Scientist: A phenylalanine followed directly by three acidic residues stands out at this site on the DUF995 domain-containing protein from Rhodobacterales. The binder is an antibody Fv, with its heavy chain (HC) and light chain (LC) each numbered sequentially.

Target: MRPILLAAALAAATPALAAEPMSGSEFDAYTQGRTLYYNNHGTAYGVEEYLPGNRVRWSFLDGQCKEGYWYESEQFICFVYEDQPGAPQCWTFWNEPGGMRALFEDDPSATELYEVTDAEEPMLCLGPDVGV

Starting binder: VH: EVKLEESGGGLVQPGGSMKLSCAASGFTFSVPPMNWVRQSPEKGLEWVAEIPRLRENEAIYYAESVKERFTILRDDSKSSVYLQMNSLRAEDTGIYYCSRPSYILDRGFVYILDVWGAGTTVTVSS VL: DIQMTQSPTSLSASVGETVTITCRTSENIGKYVTWYQQKQGKSPQVLVYNADNLEDGVPSRFSGSGSGTQYSLKINSLQPEDFGTYYCQHNYFYPLTFGGGTKLEIK

Folding the sequences together gives this model.
């Protein structure tokens, strides 16, 4: 009687590759025409509307909105808003299986933001002179 | 422990030059922008210059009173920021602090000068 | 350049009094104002950021207010350790100018 040889298939675990930071073109393709909500550690942080020409509109979900634009600088996506025109805010973005993750100044000890899909609060932009 | 230590101050004649140094420790030096602020009895605190994190398309800013005479520099490999001061005037006399901003991401981007050194004294006198 | 006009230049007050220091700006800078305290022989320390947010560890007798072009720092029930010099600063756009300072002395 010949023994039956069972070939054990060695399943090589593929190493999980760290996602590369999003380029400006990848960021534009992901965000263009969308309104995206962000949390900081499970707490609602804000919402960004992405407009043509790298323009943006941001709210801290407080009924106030500010306009700005973004640009790519090296691995960063940098934002300049009308209320602080000399103060770029630069973030590294990753496209991950739950949505985008952003890290301020690519610093592991700094604040992280996470895209969310089930935001409860709508983006509202109330005028400075009249609340309607 | 975050620490900033200024050095290189002293007595200098009008029209002279001087280079200040600020050695940093206790944080990732390459990330934040770095500032020089000076203080005199006549003017109190006076912002002098800021050098951003080194990356493309970032501008270096100076107070109008020092523009084209002072140069702010950083060397991330030495965790140090410098202030090269040329064509010194009597009104440049004061205590020079280096300072690191801190970020507060609480319903806004808040940029405050939270970490200061003890300062180094510059006296411009004939 | 955005000018920060701070008043008064000096102020004498007794322990237990309430004092107010003001800072006016040459332009609307929103809420981008920081208040610093500097004790004799020491570096400045943050008291209030974003016009009205109290820095952690700062006593609740300190408060900030204002927006646009006028800002105030209020100290209720003045204590002996509160004497020193107070500065406003903006971080709206470069240069990041300071106010001229207010020297607070105990009567």
């Amino acid at each position: 009687m010949r023994p039956i040889l069972l070939a054990a298939a060695l399943a090589a675990a593929t190493p999980a590759l760290a996602a590369e930071p999003m380029s400006g073109s990848e960021f534009d393709a992901y965000t263009q025409g969308r309104t995206l909500y962000y949390n900081n550690h499970g707490t609602a942080y804000g919402v960004e509307e992405y407009l043509p020409g790298n323009r943006v509109r941001w709210s801290f979900l407080d009924g106030q909105c500010k306009e700005g634009y973004w640009y790519e600088s090296e691995q960063f996506i940098c934002f300049v808003y009308e209320d602080q025109p000399g103060a770029p805010q630069c973030w590294t973005f990753w496209n991950e299986p739950g949505g985008m993750r952003a890290l301020f100044e690519d610093d592991p000890s700094a604040t992280e933001l996470y895209e969310v899909t089930d935001a409860e609060e709508p983006m509202l932009c109330l005028g400075p002179d009249v609340g309607v | 422990e975050v620490k900033l230590e200024e050095s290189g101050g002293g007595l200098v004649q009008p029209g002279g030059s001087m280079k200040l140094s600020c050695a940093a420790s206790g944080f990732t030096f390459s990330v934040p922008p770095m500032n020089w602020v000076r203080q005199s009895p006549e003017k109190g605190l006076e912002w002098v210059a800021e050098i951003p994190r080194l990356r493309e398309n970032e501008a270096i800013y100076y107070a109008e009173s020092v523009k084209e005479r002072f140069t702010i520099l950083r060397d991330d490999s030495k965790s140090s920021v410098y202030l090269q001061m040329n064509s010194l005037r009597a009104e440049d006399t004061g205590i020079y602090y280096c300072s690191r901003p801190s970020y507060i991401l609480d319903r806004g981007f808040v940029y405050i000068l939270d970490v200061w050194g003890a300062g180094t004294t510059v006296t411009v006198s004939s | 350049d955005i000018q920060m006009t701070q008043s008064p230049t000096s102020l004498s007050a007794s322990v237990g009094e309430t004092v107010t220091i003001t800072c006016r700006t040459s332009e609307n800078i929103g809420k981008y104002v920081t208040w610093y305290q500097q004790k004799q022989g020491k570096s400045p320390q943050v008291l209030v950021y974003n016009a009205d947010n109290l820095e952690d560890g700062v006593p609740s007798r300190f408060s900030g207010s204002g927006s646009g072009t006028q800002y105030s720092l209020k100290i209720n029930s003045l204590q002996p350790e509160d004497f020193g010099t107070y500065y406003c600063q903006h971080n709206y756009f470069y240069p990041l100018t300071f106010g001229g300072g207010t020297k607070l002395e105990i009567k």

Colleague: That is the target's Phe104, followed by Glu105, Asp106 and Asp107. The HC meets this stretch, while the LC lies against target residues Asp83 to Gly86. All the structures and outcomes here are model predictions, untested by experiment.

Scientist: With the starting design as the reference, what happens on changing HC leucine 105 to isoleucine and LC tyrosine 32 to histidine?

Colleague: The leucine rests on the target's Phe104 and Thr111. The tyrosine hydrogen-bonds to target Asp83 and lies against it and Gln84. The modelled interface deteriorates, and no reliable pose emerges. Earlier branching may spoil the leucine's fit, or histidine may be too short to reach Asp83, but the two can't be separated.

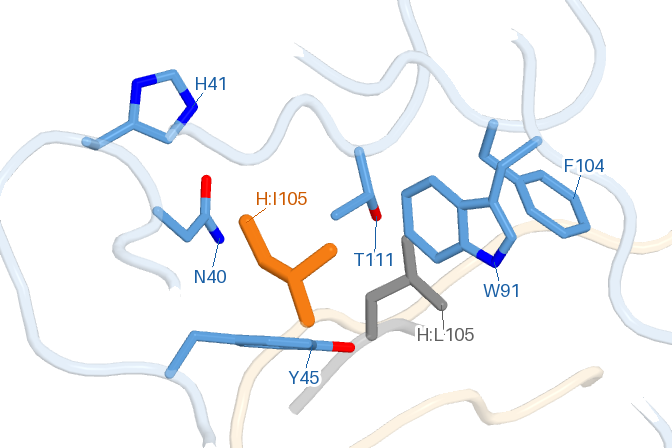
HC leucine 105 to isoleucine near target Phe104 and Thr111, with the old side chain gray, the new one orange and target residues blue. These views use one predicted model apiece and draw its polar contacts as dashes; the text goes by what most predictions agree on, which may be fewer bonds.

Scientist: What about HC arginine 53 to glycine?

Colleague: The arginine lies on target Phe76 and holds Glu105 through a salt bridge and a hydrogen bond to its backbone. The mutation is predicted to be harmless, with no real gain either. Glycine makes no lasting contact and the binder sits differently, so another pose may make up for the loss. The reference stays.

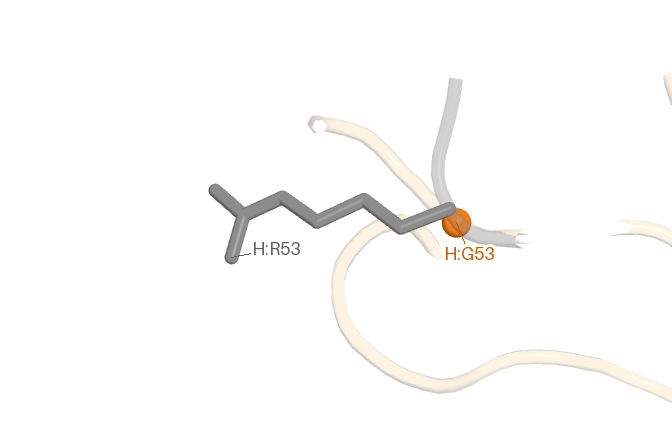
HC arginine 53 to glycine, with the old binder laid onto the new pose.

Scientist: And LC phenylalanine 93 to aspartate?

Colleague: The ring packs against target Pro85 and Gly86. This mutation is predicted to stabilize the complex, and the variant becomes the reference. Aspartate only grazes those residues, so the contacts don't explain the gain. Perhaps a small polar group suits this loop edge better than a bulky ring.

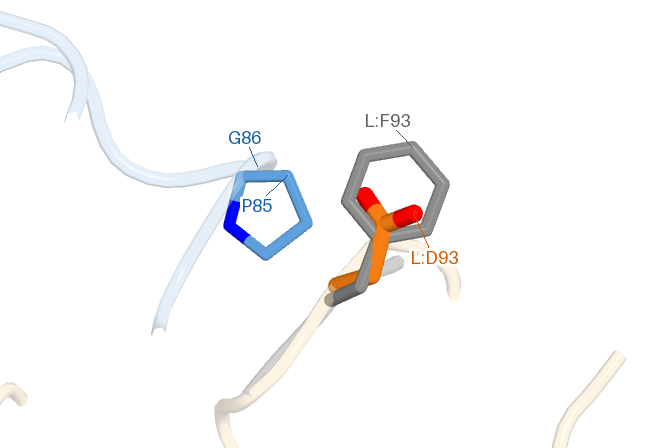
LC phenylalanine 93 to aspartate, beside target Pro85 and Gly86.

Scientist: Suppose we change HC arginine 107 to phenylalanine and LC tyrosine 32 to glutamine.

Colleague: The arginine just brushes target Phe60, and the tyrosine has its hold on Asp83 and Gln84. The variant is far less likely to bind, by the model, which cannot place it with confidence. Losing a positive charge against an acidic target could matter, as could losing the tyrosine's ring.

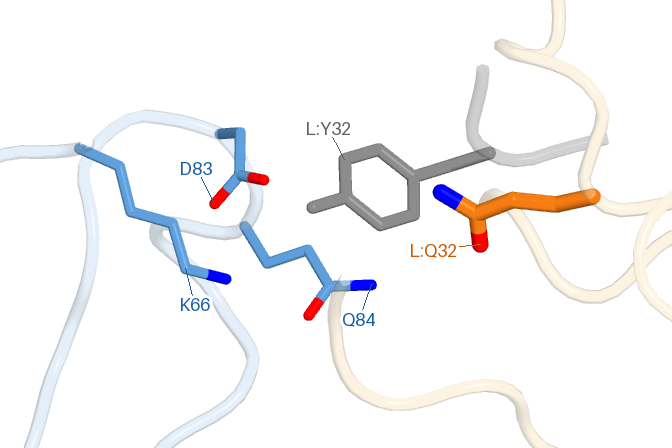
LC tyrosine 32 to glutamine, with target Lys66, Asp83 and Gln84.

Scientist: How about HC leucine 54 to lysine, tyrosine 103 to arginine and valine 110 to isoleucine?

Colleague: Only the tyrosine has a steady contact, against target Phe104. The modelled interface improves, and all three carry forward. Arg103 forms a salt bridge with target Asp107 and packs on Ala110, Ile110 reaches Phe104, and Lys54 stays free. Nearby, HC Leu105 trades packing on target Thr111 for a backbone hydrogen bond, HC Tyr111 settles on Ala87, and HC Phe109 leaves Gln89 and Phe104. Added positive charge plausibly suits the acidic loop, though no single mutation can take the credit.

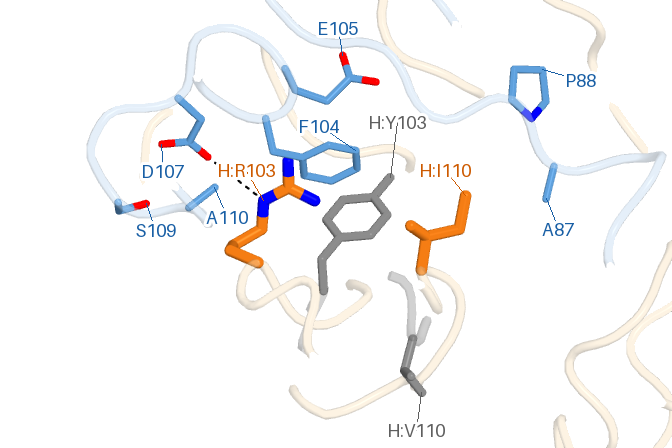
HC tyrosine 103 to arginine and valine 110 to isoleucine near target Phe104, Asp107 and Ala110, with the old binder laid onto the new pose.

Scientist: What comes of HC arginine 53 to lysine with HC tyrosine 111 to serine?

Colleague: The arginine touches target Phe76 and the Glu105 backbone. The tyrosine covers Ala87 and hydrogen-bonds to the Gly86 backbone. The pair is predicted to be very harmful, leaving no trustworthy pose. Serine is probably too short to replace the tyrosine. Since glycine is tolerated at 53, I suspect position 111, though lysine may contribute.

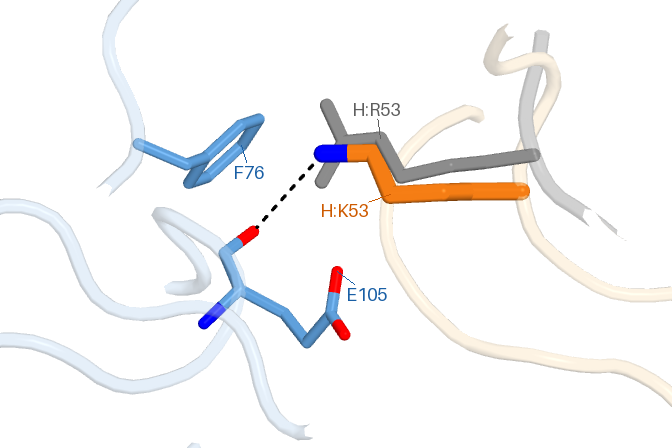
HC arginine 53 to lysine, with target Phe76 and Glu105.

Scientist: And HC arginine 53 to histidine with LC tyrosine 32 to lysine?

Colleague: Again the arginine starts on target Phe76 and Glu105, and the tyrosine on Asp83 and Gln84. These mutations are predicted to destabilize the complex. Histidine hardly reaches Glu105, while lysine makes a salt bridge to Asp83 and still touches Gln84. The new charge pair doesn't rescue the variant, perhaps because lysine lacks the ring's broad packing surface.

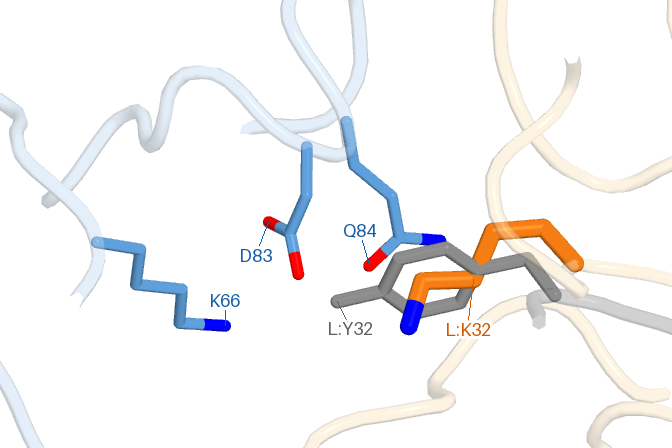
LC tyrosine 32 to lysine, with target Lys66, Asp83 and Gln84.

Scientist: What if we change HC leucine 105 to arginine and LC tyrosine 94 to valine?

Colleague: The leucine packs against target Trp91 and Phe104, and its backbone hydrogen-bonds to Tyr45 and Thr111. The tyrosine skims Gly86. By the model, this variant is less likely to bind. Arginine keeps Trp91 and Thr111 and hydrogen-bonds to Gln89, but loses Phe104 and Tyr45, while valine has no steady partner. That aromatic patch probably prefers a nonpolar side chain, though the valine may also cost something.

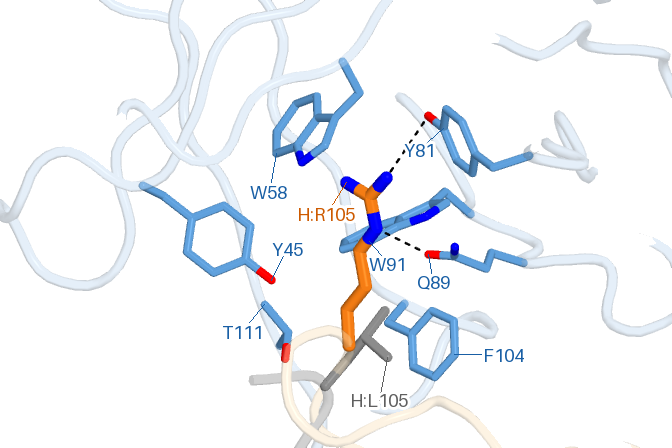
HC leucine 105 to arginine, among target Tyr45, Gln89, Trp91, Phe104 and Thr111.

Scientist: How do HC glycine 108 to alanine and tyrosine 111 to proline fare?

Colleague: The glycine's backbone hydrogen-bonds to target Gln89, and the tyrosine engages Gly86 and Ala87. The modelled interface deteriorates sharply, with no dependable pose. Both mutations restrict the backbone and could distort the third HC binding loop. Proline also gives up the ring and hydroxyl, as serine does.

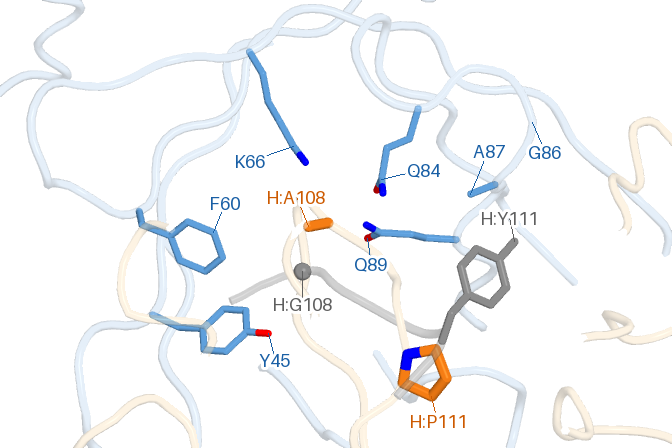
HC glycine 108 to alanine and tyrosine 111 to proline, near target Gly86, Ala87 and Gln89.

Scientist: What about HC phenylalanine 109 to leucine and LC tyrosine 92 to leucine?

Colleague: In this reference the phenylalanine has no steady contact, and the tyrosine leans on target Pro85. The pair is predicted to be helpful, giving a new reference. HC Leu109 lightly touches target Gln84, and the backbone of LC Leu92 hydrogen-bonds to it. Smaller side chains may let the loops settle closer.

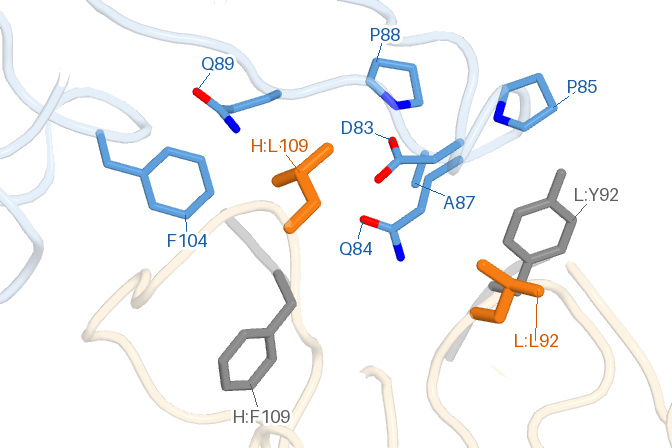
LC tyrosine 92 to leucine and HC phenylalanine 109 to leucine, near target Gln84 and Pro85.

Scientist: Consider HC asparagine 57 to leucine, HC aspartate 106 to glycine and LC tyrosine 94 to phenylalanine.

Colleague: Neither HC residue holds the target steadily, and the tyrosine only skims Gly86. Together the mutations are predicted to destabilize the complex severely, and the pose is uncertain. Lost contacts don't account for that, so a change in loop shape is possible.

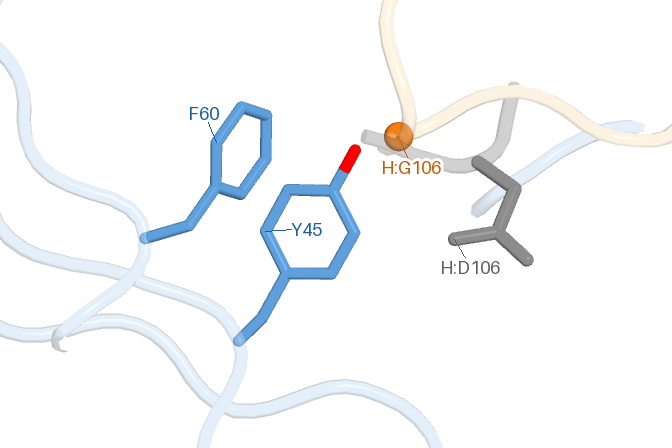
HC aspartate 106 to glycine near target Tyr45 and Phe60, with the variant laid onto the earlier design's pose.

Scientist: And just HC asparagine 57 to leucine with LC tyrosine 94 to phenylalanine?

Colleague: As before, the asparagine is free and the tyrosine skims target Gly86. This is predicted to be harmful, though less so, which suggests that HC Asp106 matters, perhaps by shaping its loop. Leu57 finds target Tyr71, Phe94 has no steady contact, and HC Arg103 gains a salt bridge to Glu105. But HC Val31 loses Asp107, Arg53 its hydrogen bond to Glu105, and Arg55 its packing on Phe76. The gains apparently don't cover the losses.

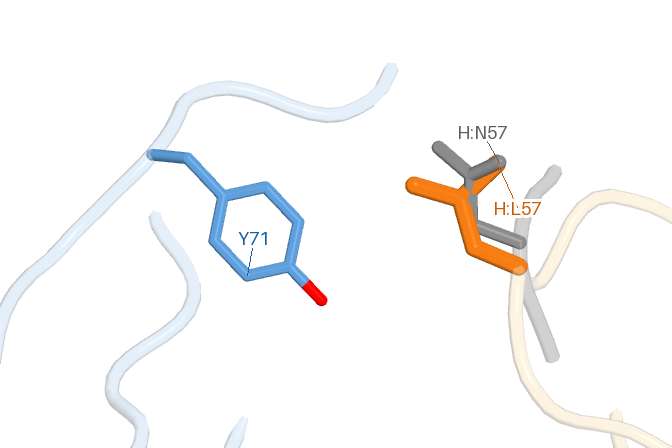
HC asparagine 57 to leucine, beside target Tyr71.

Scientist: What does HC valine 31 to lysine do alongside LC tyrosine 94 to phenylalanine?

Colleague: The valine rests on target Asp107, and the tyrosine is at the edge of Gly86. The modelled interface deteriorates. Lysine hydrogen-bonds to the backbone of target Asp106, and phenylalanine still skims Gly86. Meanwhile HC Arg103 moves from Asp107 and Ala110 to Glu105, and HC Arg53 leaves Phe76. That rearrangement may be the cost, but either mutation could cause it.

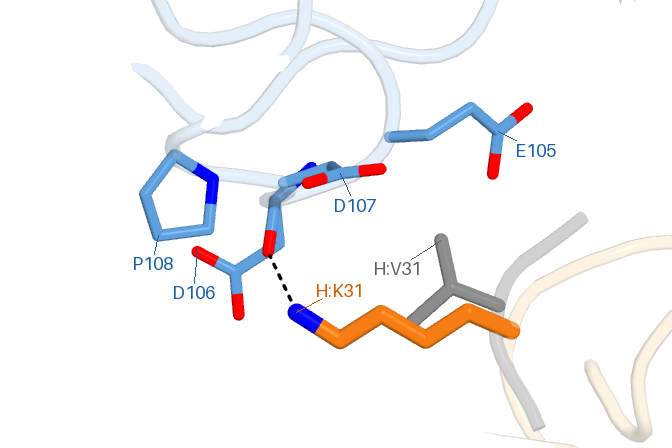
HC valine 31 to lysine, facing target Glu105, Asp106, Asp107 and Pro108.

Scientist: How about HC arginine 53 to lysine, glutamate 58 to lysine and arginine 103 to serine?

Colleague: Arg53 holds target Phe76 and Glu105, Glu58 brushes Pro88 and Cys90, and Arg103 pairs with Asp107 and packs on Ala110. The variant is much less likely to bind, by the model. Both lysines form salt bridges with Glu105, but Lys53 loses Phe76, serine abandons Asp107 and scarcely meets Ala110, and HC Ile104 loses Ala110 too. More charge at Glu105 seems a poor substitute for contacts spread along the loop.

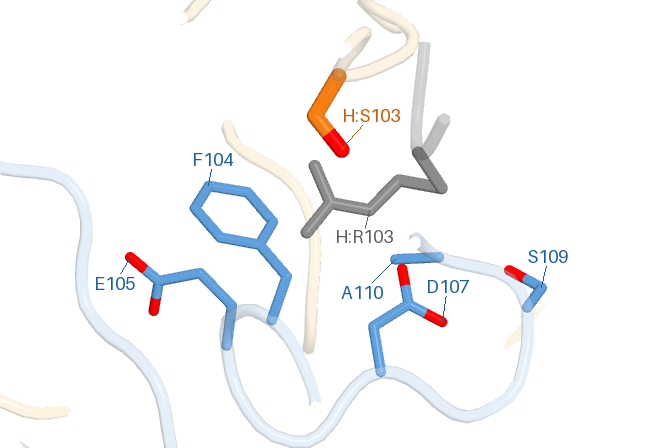
HC arginine 103 to serine, near target Phe104, Asp107 and Ala110.

Scientist: And HC valine 31 to lysine with LC glycine 30 to serine?

Colleague: The valine packs on target Asp107, and the glycine has no steady contact. These are predicted to stabilize the complex, so both carry forward. Serine stays free, while lysine lies against target Asp106 and Asp107, adding both a salt bridge and a backbone hydrogen bond to Asp106. The same lysine fares poorly with LC Phe94, so its benefit probably depends on the accompanying mutation.

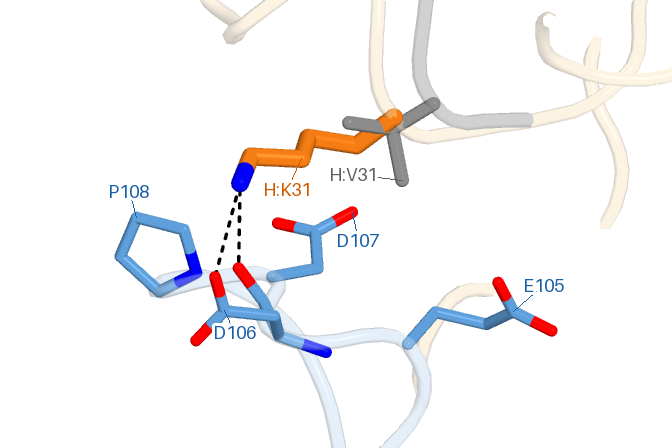
HC valine 31 to lysine, alongside target Asp106 and Asp107.

Scientist: What about LC asparagine 91 to aspartate?

Colleague: Its backbone hydrogen-bonds to target Gln84. The mutation is predicted to be very harmful. That bond survives, so the contacts don't explain the result. A negative charge may be poorly accommodated among the binder's loops, or disfavored by the acidic target.

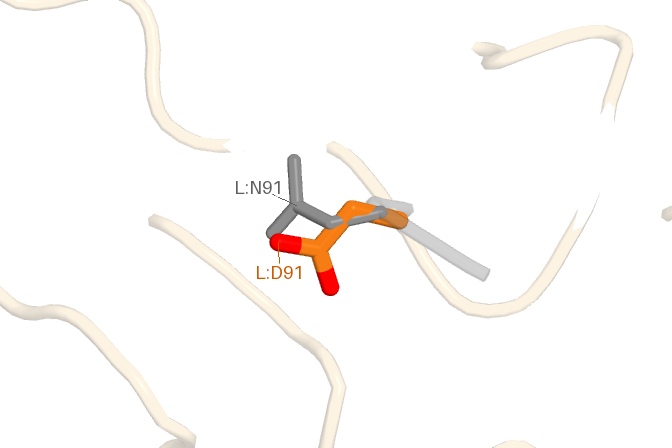
LC asparagine 91 to aspartate.

Scientist: Which design is best overall?

Colleague: The one carrying HC Lys31, Lys54, Arg103, Leu109 and Ile110 with LC Ser30, Leu92 and Asp93. It is far more likely to bind than the start, by the model, and its interface is predicted with confidence.

Final binder: VH: EVKLEESGGGLVQPGGSMKLSCAASGFTFSKPPMNWVRQSPEKGLEWVAEIPRKRENEAIYYAESVKERFTILRDDSKSSVYLQMNSLRAEDTGIYYCSRPSRILDRGLIYILDVWGAGTTVTVSS VL: DIQMTQSPTSLSASVGETVTITCRTSENISKYVTWYQQKQGKSPQVLVYNADNLEDGVPSRFSGSGSGTQYSLKINSLQPEDFGTYYCQHNLDYPLTFGGGTKLEIK

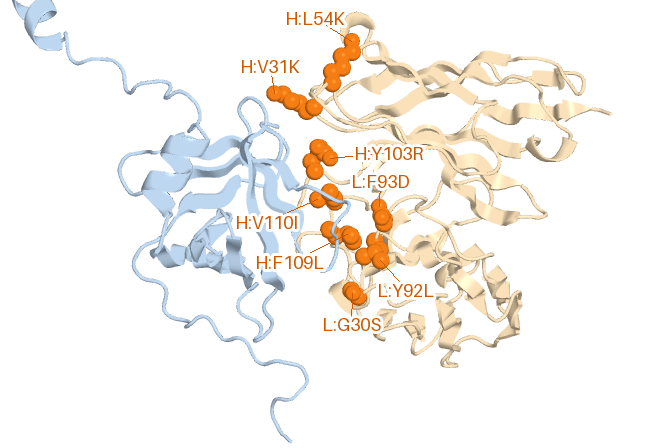
The whole final complex, with the target pale blue, the binder pale orange and side chains that differ from the start as orange spheres.

Scientist: So what does this target want from a binder?

Colleague: The predictions favor long, positive side chains spread across its acidic residues: HC Lys31 at Asp106, Arg103 at Asp107, Arg107 at Asp62, and Arg53 and Arg55 at Glu105, although Arg53 is dispensable in an alternative pose. They favor a nonpolar HC Leu105 against Trp91 and Phe104, a flexible HC Gly108 by Gln89, and tyrosines at HC 111 against Ala87 and LC 32 against Asp83. At Gln84, they favor backbone hydrogen bonds from LC Leu92 and a neutral LC Asn91. Rings are unnecessary at HC 109 and LC 92 and 93.

The clearest thing to avoid is aspartate at LC 91. The predictions also argue against glycine at HC 106 and against replacing the tyrosines at HC 111, LC 32 and LC 94, though that evidence comes from combined mutations.